The binder, a nanobody, covered a surface of the YlxP-like protein from Clostridiaceae made up of one face of a helix, neighbouring strands and their loops. This surface mixes acidic side chains with phenylalanines and isoleucines.

Target sequence: MIVGTAIIRLRLFTPHTLKEKRQIIKSLISKIGKYNVSIAEIGENDKWQLSEIGIAAVSNDKKTIDAIFNSIFEQIDEDERVEIIDIVKEML

Starting nanobody sequence: QLQLVESGGGLVQAGGSLRLSCTASGSVYRWGWFRQGPGKEREFVAYIYINSGRIYYADSVKGRFTISRDNAKNTLYLQMNSLKSEDTAVYYCAARASKGDYGLVWGKGTRVTVSS

A model of the two together, with the target as the first chain:
């Protein structure tokens, strides 16, 4: 059993309030919901220009986890409301 | 290994203008300008999404600052007009090297001081 995790650190360009930030993050998490991962905002919750998103997946194959994560990163990266400023990955 | 070199900072009187330059050593996918004032966190100034052509400005600089680029020189510019004392900061260029490389590469910064 292999468990993969990633922390995706985001900068948001468009919100002017914490409420607008939360709407963007909720929309983004909903779009990622089609992938077989656990996902949540895990940091910068009280900052309207920043966010940290955590994802986790389990598989018997590291390449499967890498493929899922790369698809998620690409989907986030196509969203012009945010910029990925850092990713920290681990395989447990 | 993408490198970014900023230039054009200096001392300028309030109401004046400066143009900052950032030259990249290689391909750039997205880039923009950030700044850090004394005792403050680094903040977004202007950013360009090259594929869509969409440009974002911080509210505090809209109408005064203009981001632009020269592809032949692989250089990003920040034209700063109507400068105010609160624009005093170290200005950083930041860039994504390629679509598959997540995270920003940062320059060393160029200091801008706006005096009254």

Every structure and binding effect described here was computed, not measured. Residues are numbered sequentially along each chain, not by an antibody scheme, and belong to the binder unless assigned to the target. Each mutant was made from and compared with the reference, the best design up to that point.

Mutant 1 changed Tyr47 to Val, Arg54 to Leu and Tyr56 to Arg in the starting design. Both tyrosines had rested on target Phe13, and Arg54 had formed a salt bridge with target Glu80. The combination was predicted to be severely damaging. No reliable complex emerged, possibly because two aromatic contacts and a charge pair were removed together.

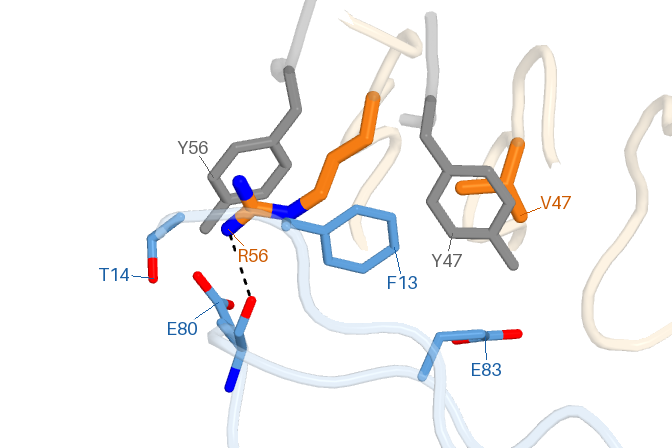
Tyr56 to Arg and Tyr47 to Val near target Phe13, Thr14, Glu80 and Glu83, with old side chains gray, new ones orange and target residues blue. Only one of the repeated predictions is pictured each time, with dashes for its possible hydrogen bonds; only those that persist from model to model count as bonds in the text.

Mutant 2 changed Val28 to Thr and Ser98 to Gly, at positions without consistent target contact. This pair was predicted to be advantageous, and the mutant became the reference. Neither new residue engaged the target, but Phe44 and the Arg42 backbone gained contacts with target Arg11, and Arg96 settled against target Glu83. The benefit may have been indirect, through loop conformation.

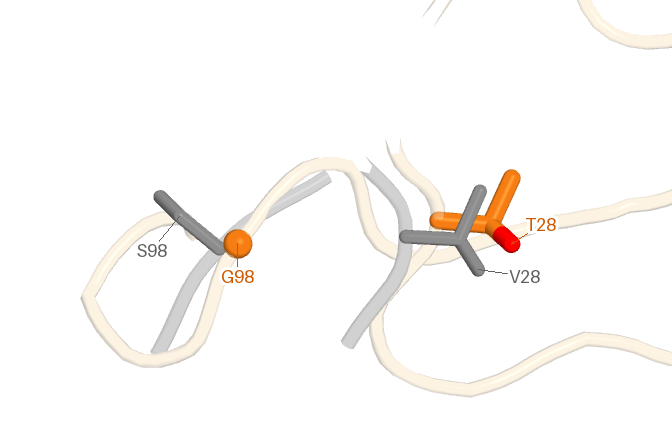
Val28 to Thr and Ser98 to Gly, with no target residue close enough to draw.

In mutant 3, Tyr47 went to Leu and Tyr102 to His. Tyr47 had touched target Phe13 and Glu83, while Tyr102 had lain across target Phe73, Asp77, Ile84 and Ile87. The predicted effect was highly damaging. The binder could not be placed with confidence, perhaps because the smaller side chains covered these two patches poorly.

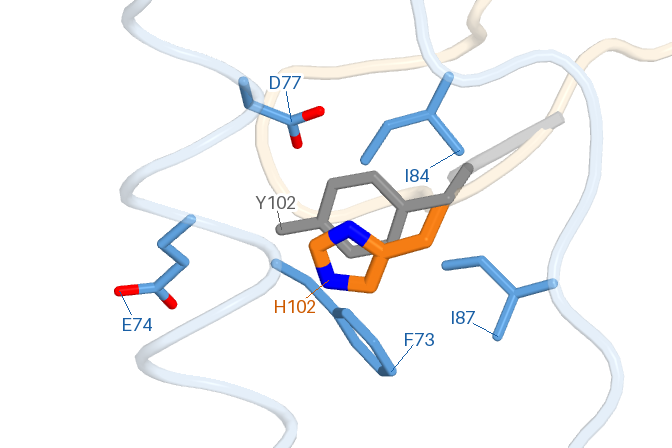
Tyr102 to His beside target Phe73, Asp77, Ile84 and Ile87.

Mutant 4 combined Tyr49 to Phe, Ile50 to Leu and Arg54 to Thr. Tyr49 had leaned on target Glu80, Arg54 had paired with its charge, and Ile50 had made no lasting contact. Predicted to be strongly advantageous, all three replacements entered the reference. Phe49 reached target Phe13 as well as Glu80, Thr54 hydrogen-bonded to that glutamate, and Leu50 stayed off the interface. Losing the hydroxyl may have let ring 49 sit better, although no replacement was tested alone.

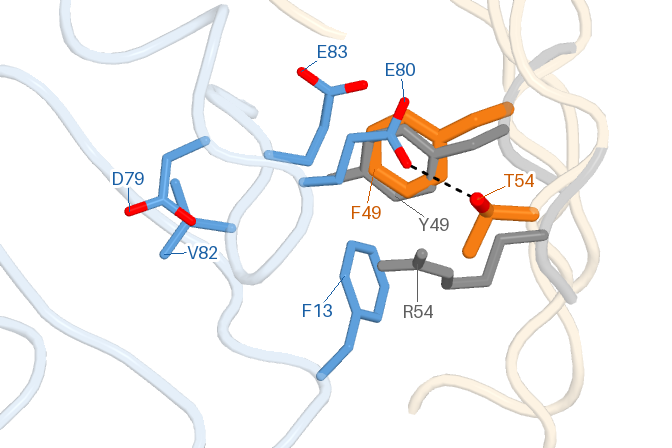
Tyr49 to Phe and Arg54 to Thr near target Phe13, Glu80 and Val82.

Mutant 5 carried Phe49 to Val, Ser52 to Lys and Gly103 to Tyr. Phe49 had touched target Phe13 and Glu80, Ser52 had hydrogen-bonded to that glutamate, and Gly103 had shared a backbone hydrogen bond with target Ile84. The set was predicted to be very damaging. Val49 fell out of contact, Lys52 merely rested against target Glu80, and Tyr103 grazed target Ile85 and Asp86 without the backbone bond. Lost packing and lost hydrogen bonds probably both contributed.

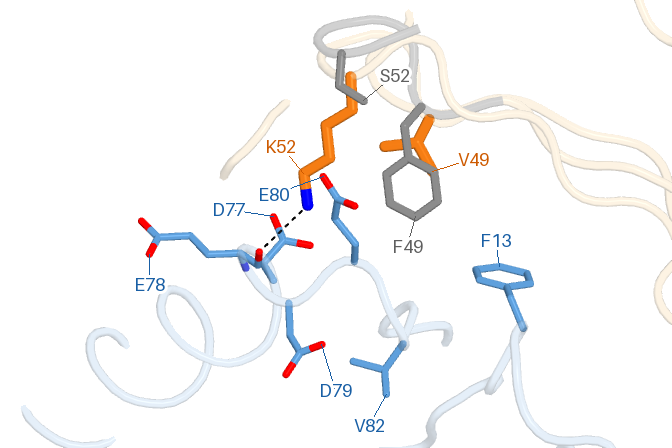
Ser52 to Lys and Phe49 to Val near target Phe13, Glu80 and Val82.

Mutant 6 changed Phe49 to His and Asn51 to Gly. The phenyl ring had spanned target Phe13 and Glu80, and Asn51 had only brushed the latter. These replacements were predicted to be strongly damaging. His49 kept target Glu80 but lost Phe13, and Gly51 made no stable contact, suggesting that a smaller, polar ring suited this spot poorly.

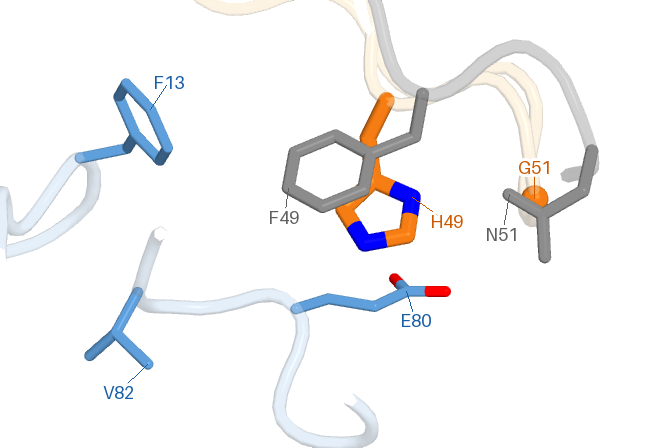
Phe49 to His and Asn51 to Gly beside target Phe13, Glu80 and Val82.

Mutant 7 paired Arg96 to Ser with Leu104 to Tyr. Arg96 had formed salt bridges with target Asp77 and Glu83, and Leu104 had held target Ile85 by packing and a backbone hydrogen bond. A severely damaging effect was predicted. Ser96 reached neither acid, Tyr104 lay against target Glu83, and the backbone bonds at positions 103 and 104 disappeared. The loss of either charge pairing or strand pairing could account for the result.

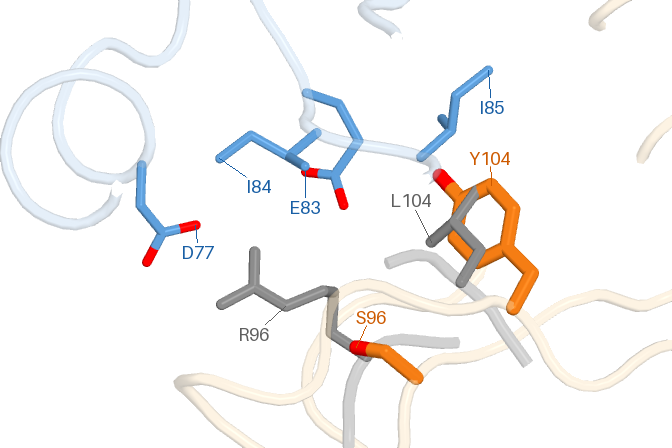
Leu104 to Tyr and Arg96 to Ser near target Asp77, Glu83, Ile84 and Ile85.

Mutant 8 changed Tyr47 to Arg and Tyr56 to Arg. Both rings had contacted target Phe13, with Tyr47 hydrogen-bonded to target Glu83 and Tyr56 to the backbone of target Glu80. The exchange was predicted to be highly damaging. The arginines kept much the same partners, and Arg47 formed a salt bridge with target Glu83, but Arg30 lost its own bridge to that acid. Positive charge may have become crowded there.

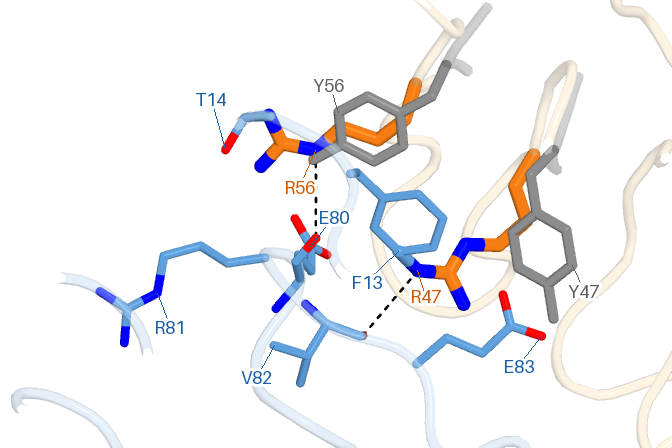
Tyr56 to Arg and Tyr47 to Arg around target Phe13, Thr14, Glu80 and Glu83.

In mutant 9, Tyr56 went to Ala and Leu104 to Phe. Tyr56 had engaged target Phe13, Thr14 and Glu80, and Leu104 had paired with target Ile85. The outcome was predicted to be very damaging. Ala56 retained only target Phe13, and although Phe104 still touched target Ile85, the backbone bonds at 103 and 104 were gone. Alanine was probably too short, and the ring may have displaced the binder's backbone.

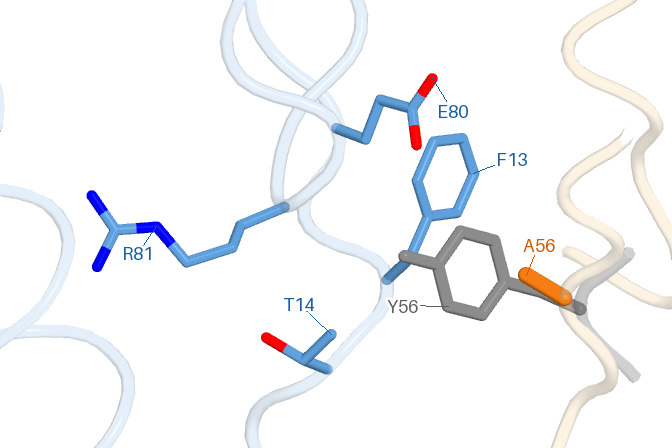
Tyr56 to Ala beside target Phe13, Thr14, Glu80 and Arg81.

Mutant 10 combined Arg30 to Tyr, Tyr56 to Arg and Leu104 to Asn. Arg30 had bridged target Asp77 and Glu83, Tyr56 had covered target Phe13 and Thr14, and Leu104 had adjoined target Ile85. Together they were predicted to be severely damaging. No dependable binding arrangement remained, plausibly because three parts of the interface were disturbed at once.

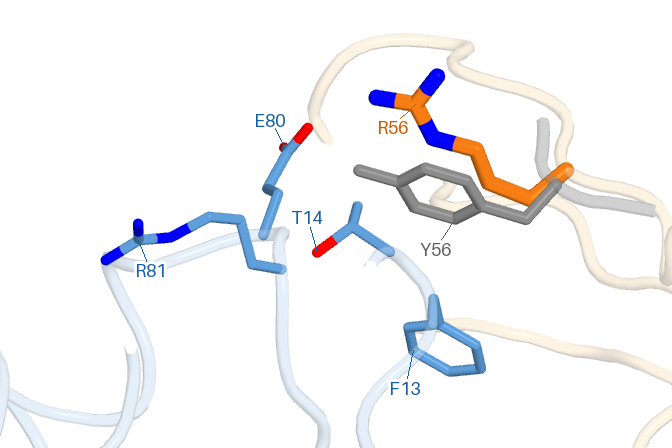
Tyr56 to Arg near target Phe13, Thr14 and Glu80, with the mutant laid onto the reference pose.

Mutant 11 introduced Arg30 to His, Tyr47 to Lys and Thr54 to Lys. Arg30 had paired with target Asp77 and Glu83, Tyr47 had met target Phe13 and Glu83, and Thr54 had hydrogen-bonded to target Glu80. The predicted result was strongly damaging. Lys47 gained a salt bridge to target Glu83, but Arg96 lost one and His30 scarcely reached that acid. Hydrogen bonds at positions 54 and 103 also vanished, so the new charge pair apparently could not offset the losses.

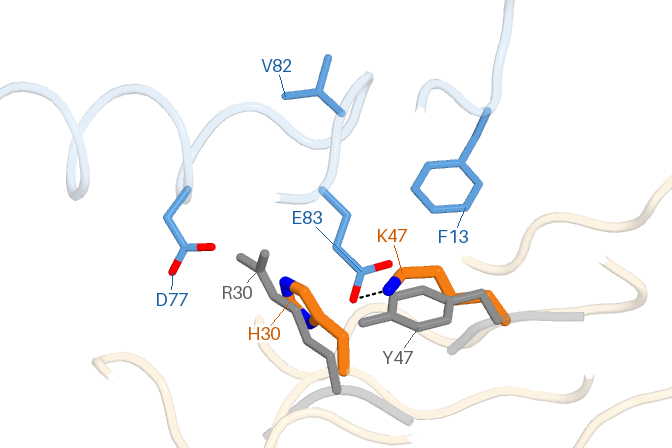
Tyr47 to Lys and Arg30 to His near target Phe13, Asp77 and Glu83.

Mutant 12 changed Trp31 to Met and Thr54 to Arg. Trp31 had lacked a steady target partner, while Thr54 had hydrogen-bonded to target Glu80. The replacements were predicted to be advantageous and were carried forward in the reference. Met31 also lay off the interface, and the restored Arg54 only skimmed target Glu80, so the contacts did not explain the gain.

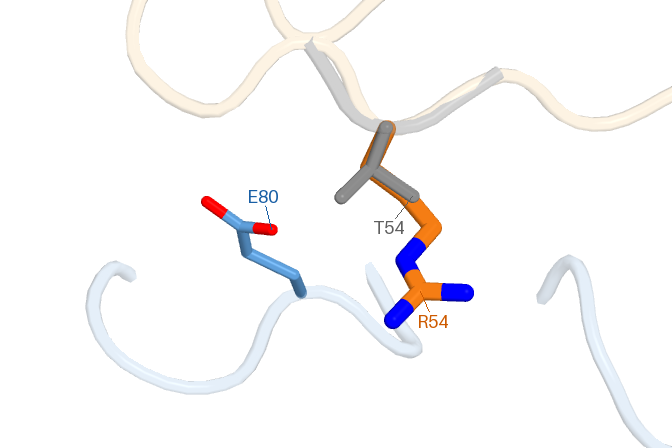
Thr54 to Arg beside target Glu80.

Mutant 13 carried Tyr29 to Trp and Tyr47 to Asp. Tyr29 had lightly touched target Asp77, whereas Tyr47 had lain against target Phe13 and hydrogen-bonded to target Glu83. This was predicted to be highly damaging. The binder's placement became uncertain, possibly because Asp47 offered little packing surface and brought negative charge toward an acid.

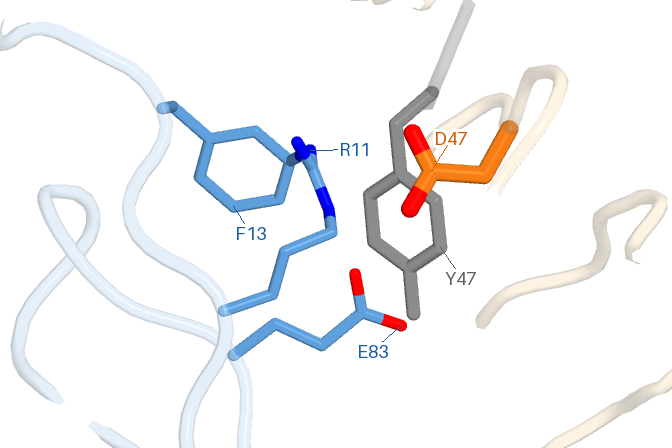
Tyr47 to Asp near target Arg11, Phe13 and Glu83.

In mutant 14, Tyr47 went to Trp and Tyr102 to Leu. Tyr47 had contacted target Phe13 and Glu83, and Tyr102 had covered target Phe73, Asp77, Ile84 and Ile87. A damaging effect was predicted. Trp47 preserved the tyrosine's contacts, hydrogen bond included, but Leu102 kept only target Phe73 and Ile87. Gly103 lost its backbone bond, and Glu41 its salt bridge to target Lys47. Reduced coverage at 102 was a plausible cause, though not an isolated one.

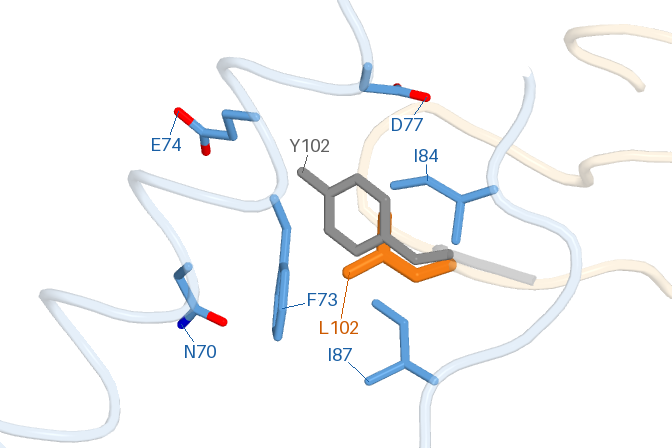
Tyr102 to Leu beside target Phe73, Asp77, Ile84 and Ile87.

Mutant 15 paired Tyr47 to Ala with Arg54 to Tyr. Tyr47 had rested on target Phe13 and Glu83, and Arg54 had been at the fringe of target Glu80. The pair was predicted to be severely damaging. The binder adopted a different pose, with Ala47 out of contact and Tyr54 against target Asn70, Phe73, Ile87 and Lys89. Removing ring 47 may have undermined the original arrangement.

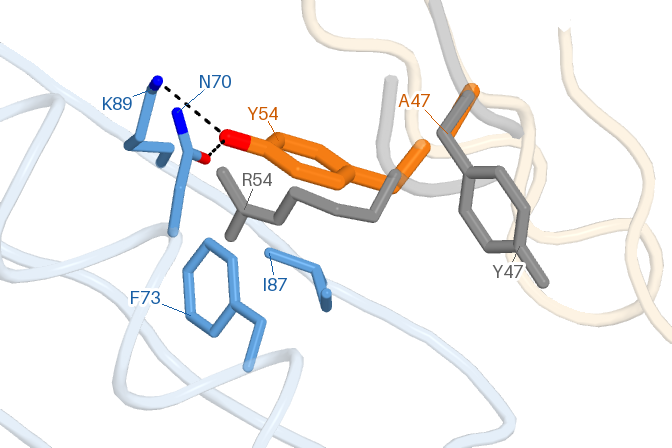
Arg54 to Tyr and Tyr47 to Ala with target Asn70, Phe73, Ile87 and Lys89, the reference binder laid onto the mutant's pose.

Mutant 16 combined Arg30 to Lys, Tyr102 to Leu and Gly103 to Thr. Arg30 had bridged target Asp77 and Glu83, Tyr102 had occupied the patch around target Phe73, and Gly103 had bonded to target Ile84. The set was predicted to be very damaging. Lys30 kept the salt bridges, but Leu102 lost target Ile84 and Ile87, and the backbone bonds at 103 and 104 broke. This pointed to the replacements at 102 and 103 as the likelier cause.

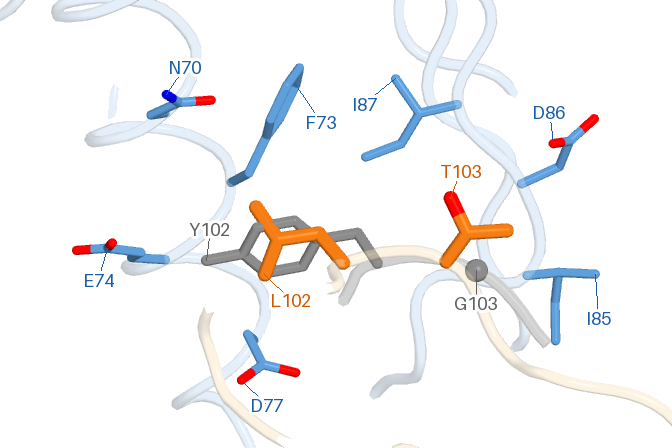
Tyr102 to Leu and Gly103 to Thr near target Phe73, Asp77, Ile85 and Ile87.

Mutant 17 changed Tyr56 to Gly and Tyr102 to Arg. Tyr56 had lain on target Phe13, Thr14 and Glu80, and Tyr102 on target Phe73, Asp77, Ile84 and Ile87. The effect was predicted to be strongly damaging. No credible complex was obtained, perhaps because glycine has no side chain to pack and arginine matched a largely nonpolar patch poorly.

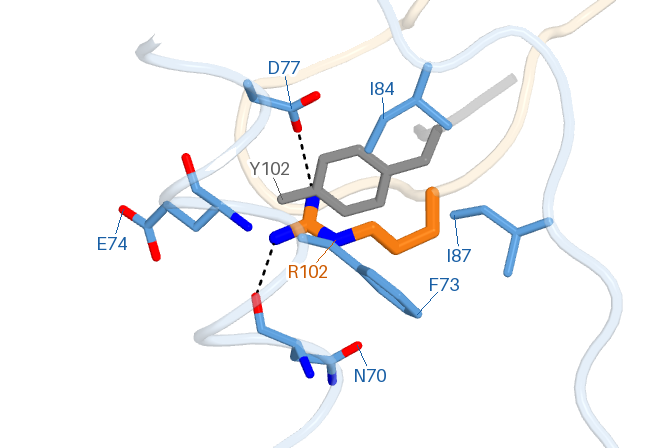
Tyr102 to Arg beside target Phe73, Asp77, Ile84 and Ile87.

Mutant 18 carried Phe49 to His and Asn51 to Ser. Phe49 had touched target Phe13 and Glu80, with Asn51 just reaching the glutamate. The replacements were predicted to be highly damaging. Ser51 made no lasting contact, and His49 lost target Phe13 as in mutant 6. The repetition implicated the histidine, although both mutants also lacked Asn51.

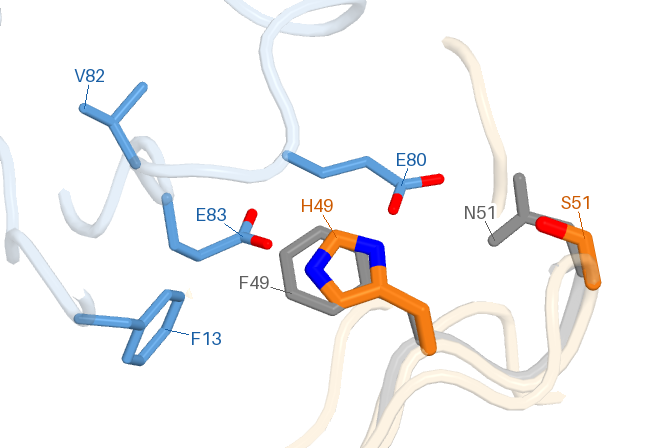
Phe49 to His and Asn51 to Ser near target Phe13, Glu80, Val82 and Glu83.

In mutant 19, Phe49 went to Lys and Leu104 to Ile. Phe49 had met target Phe13 and Glu80, and Leu104 target Glu83 and Ile85. A severely damaging outcome was predicted. Lys49 traded the ring's contacts for a salt bridge with target Glu83 and hydrogen bonds to the backbone of target Asp79 and Val82. Ile104 still touched target Ile85, but the backbone bonds at 103 and 104 were lost. New polar contacts seemingly could not replace aromatic packing and strand pairing.

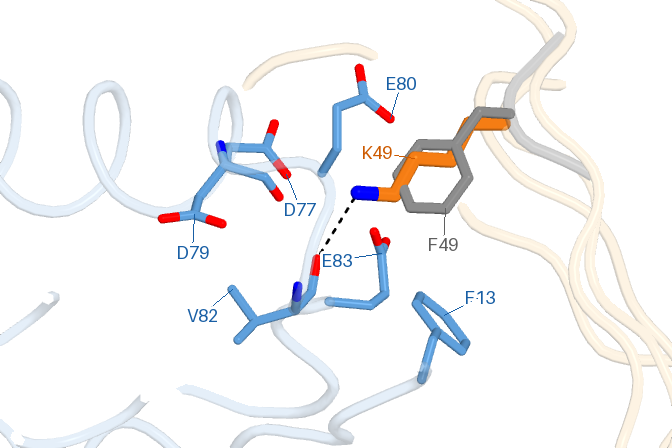
Phe49 to Lys among target Phe13, Asp79, Glu80, Val82 and Glu83.

The best design overall was mutant 12, predicted to be far better than the start. It carried Val28 to Thr, Trp31 to Met, Tyr49 to Phe, Ile50 to Leu and Ser98 to Gly, with position 54 returned to arginine.

Final nanobody sequence: QLQLVESGGGLVQAGGSLRLSCTASGSTYRMGWFRQGPGKEREFVAYIFLNSGRIYYADSVKGRFTISRDNAKNTLYLQMNSLKSEDTAVYYCAARAGKGDYGLVWGKGTRVTVSS

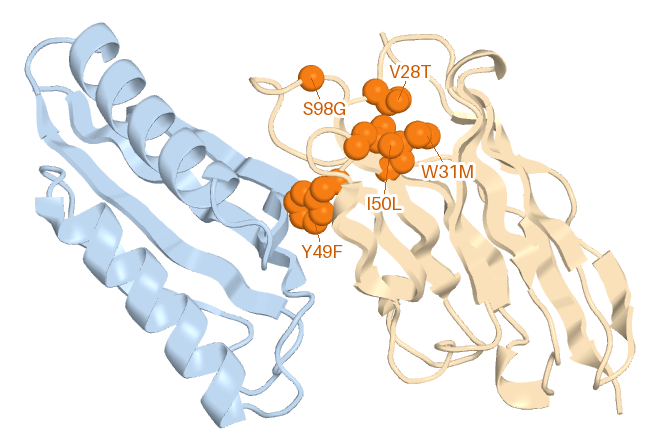
The whole final complex, with the target pale blue, the binder pale orange and side chains that differ from the start as orange spheres.

The predictions favored a binder that surrounded target Phe13 with aromatic rings: tyrosine at 47 and 56, which also hydrogen-bonded to target Glu83 and Glu80 respectively, and phenylalanine at 49. They favored positive side chains at 30 and 96 facing target Asp77 and Glu83, and tyrosine at 102 spanning target Phe73, Ile84 and Ile87. Gly103 and Leu104 were preferred for backbone pairing with target Ile84 and Ile85, which no mutant altered at either position was seen to keep intact.

Because replacements always came in groups, these preferences remain inferences. The predictions left room for change at 54 and at the noncontacting positions 28, 31, 50 and 98. They argued against shrinking the interface rings, exchanging them for charged side chains even where a salt bridge resulted, removing the charge at 30 or 96, and enlarging Gly103.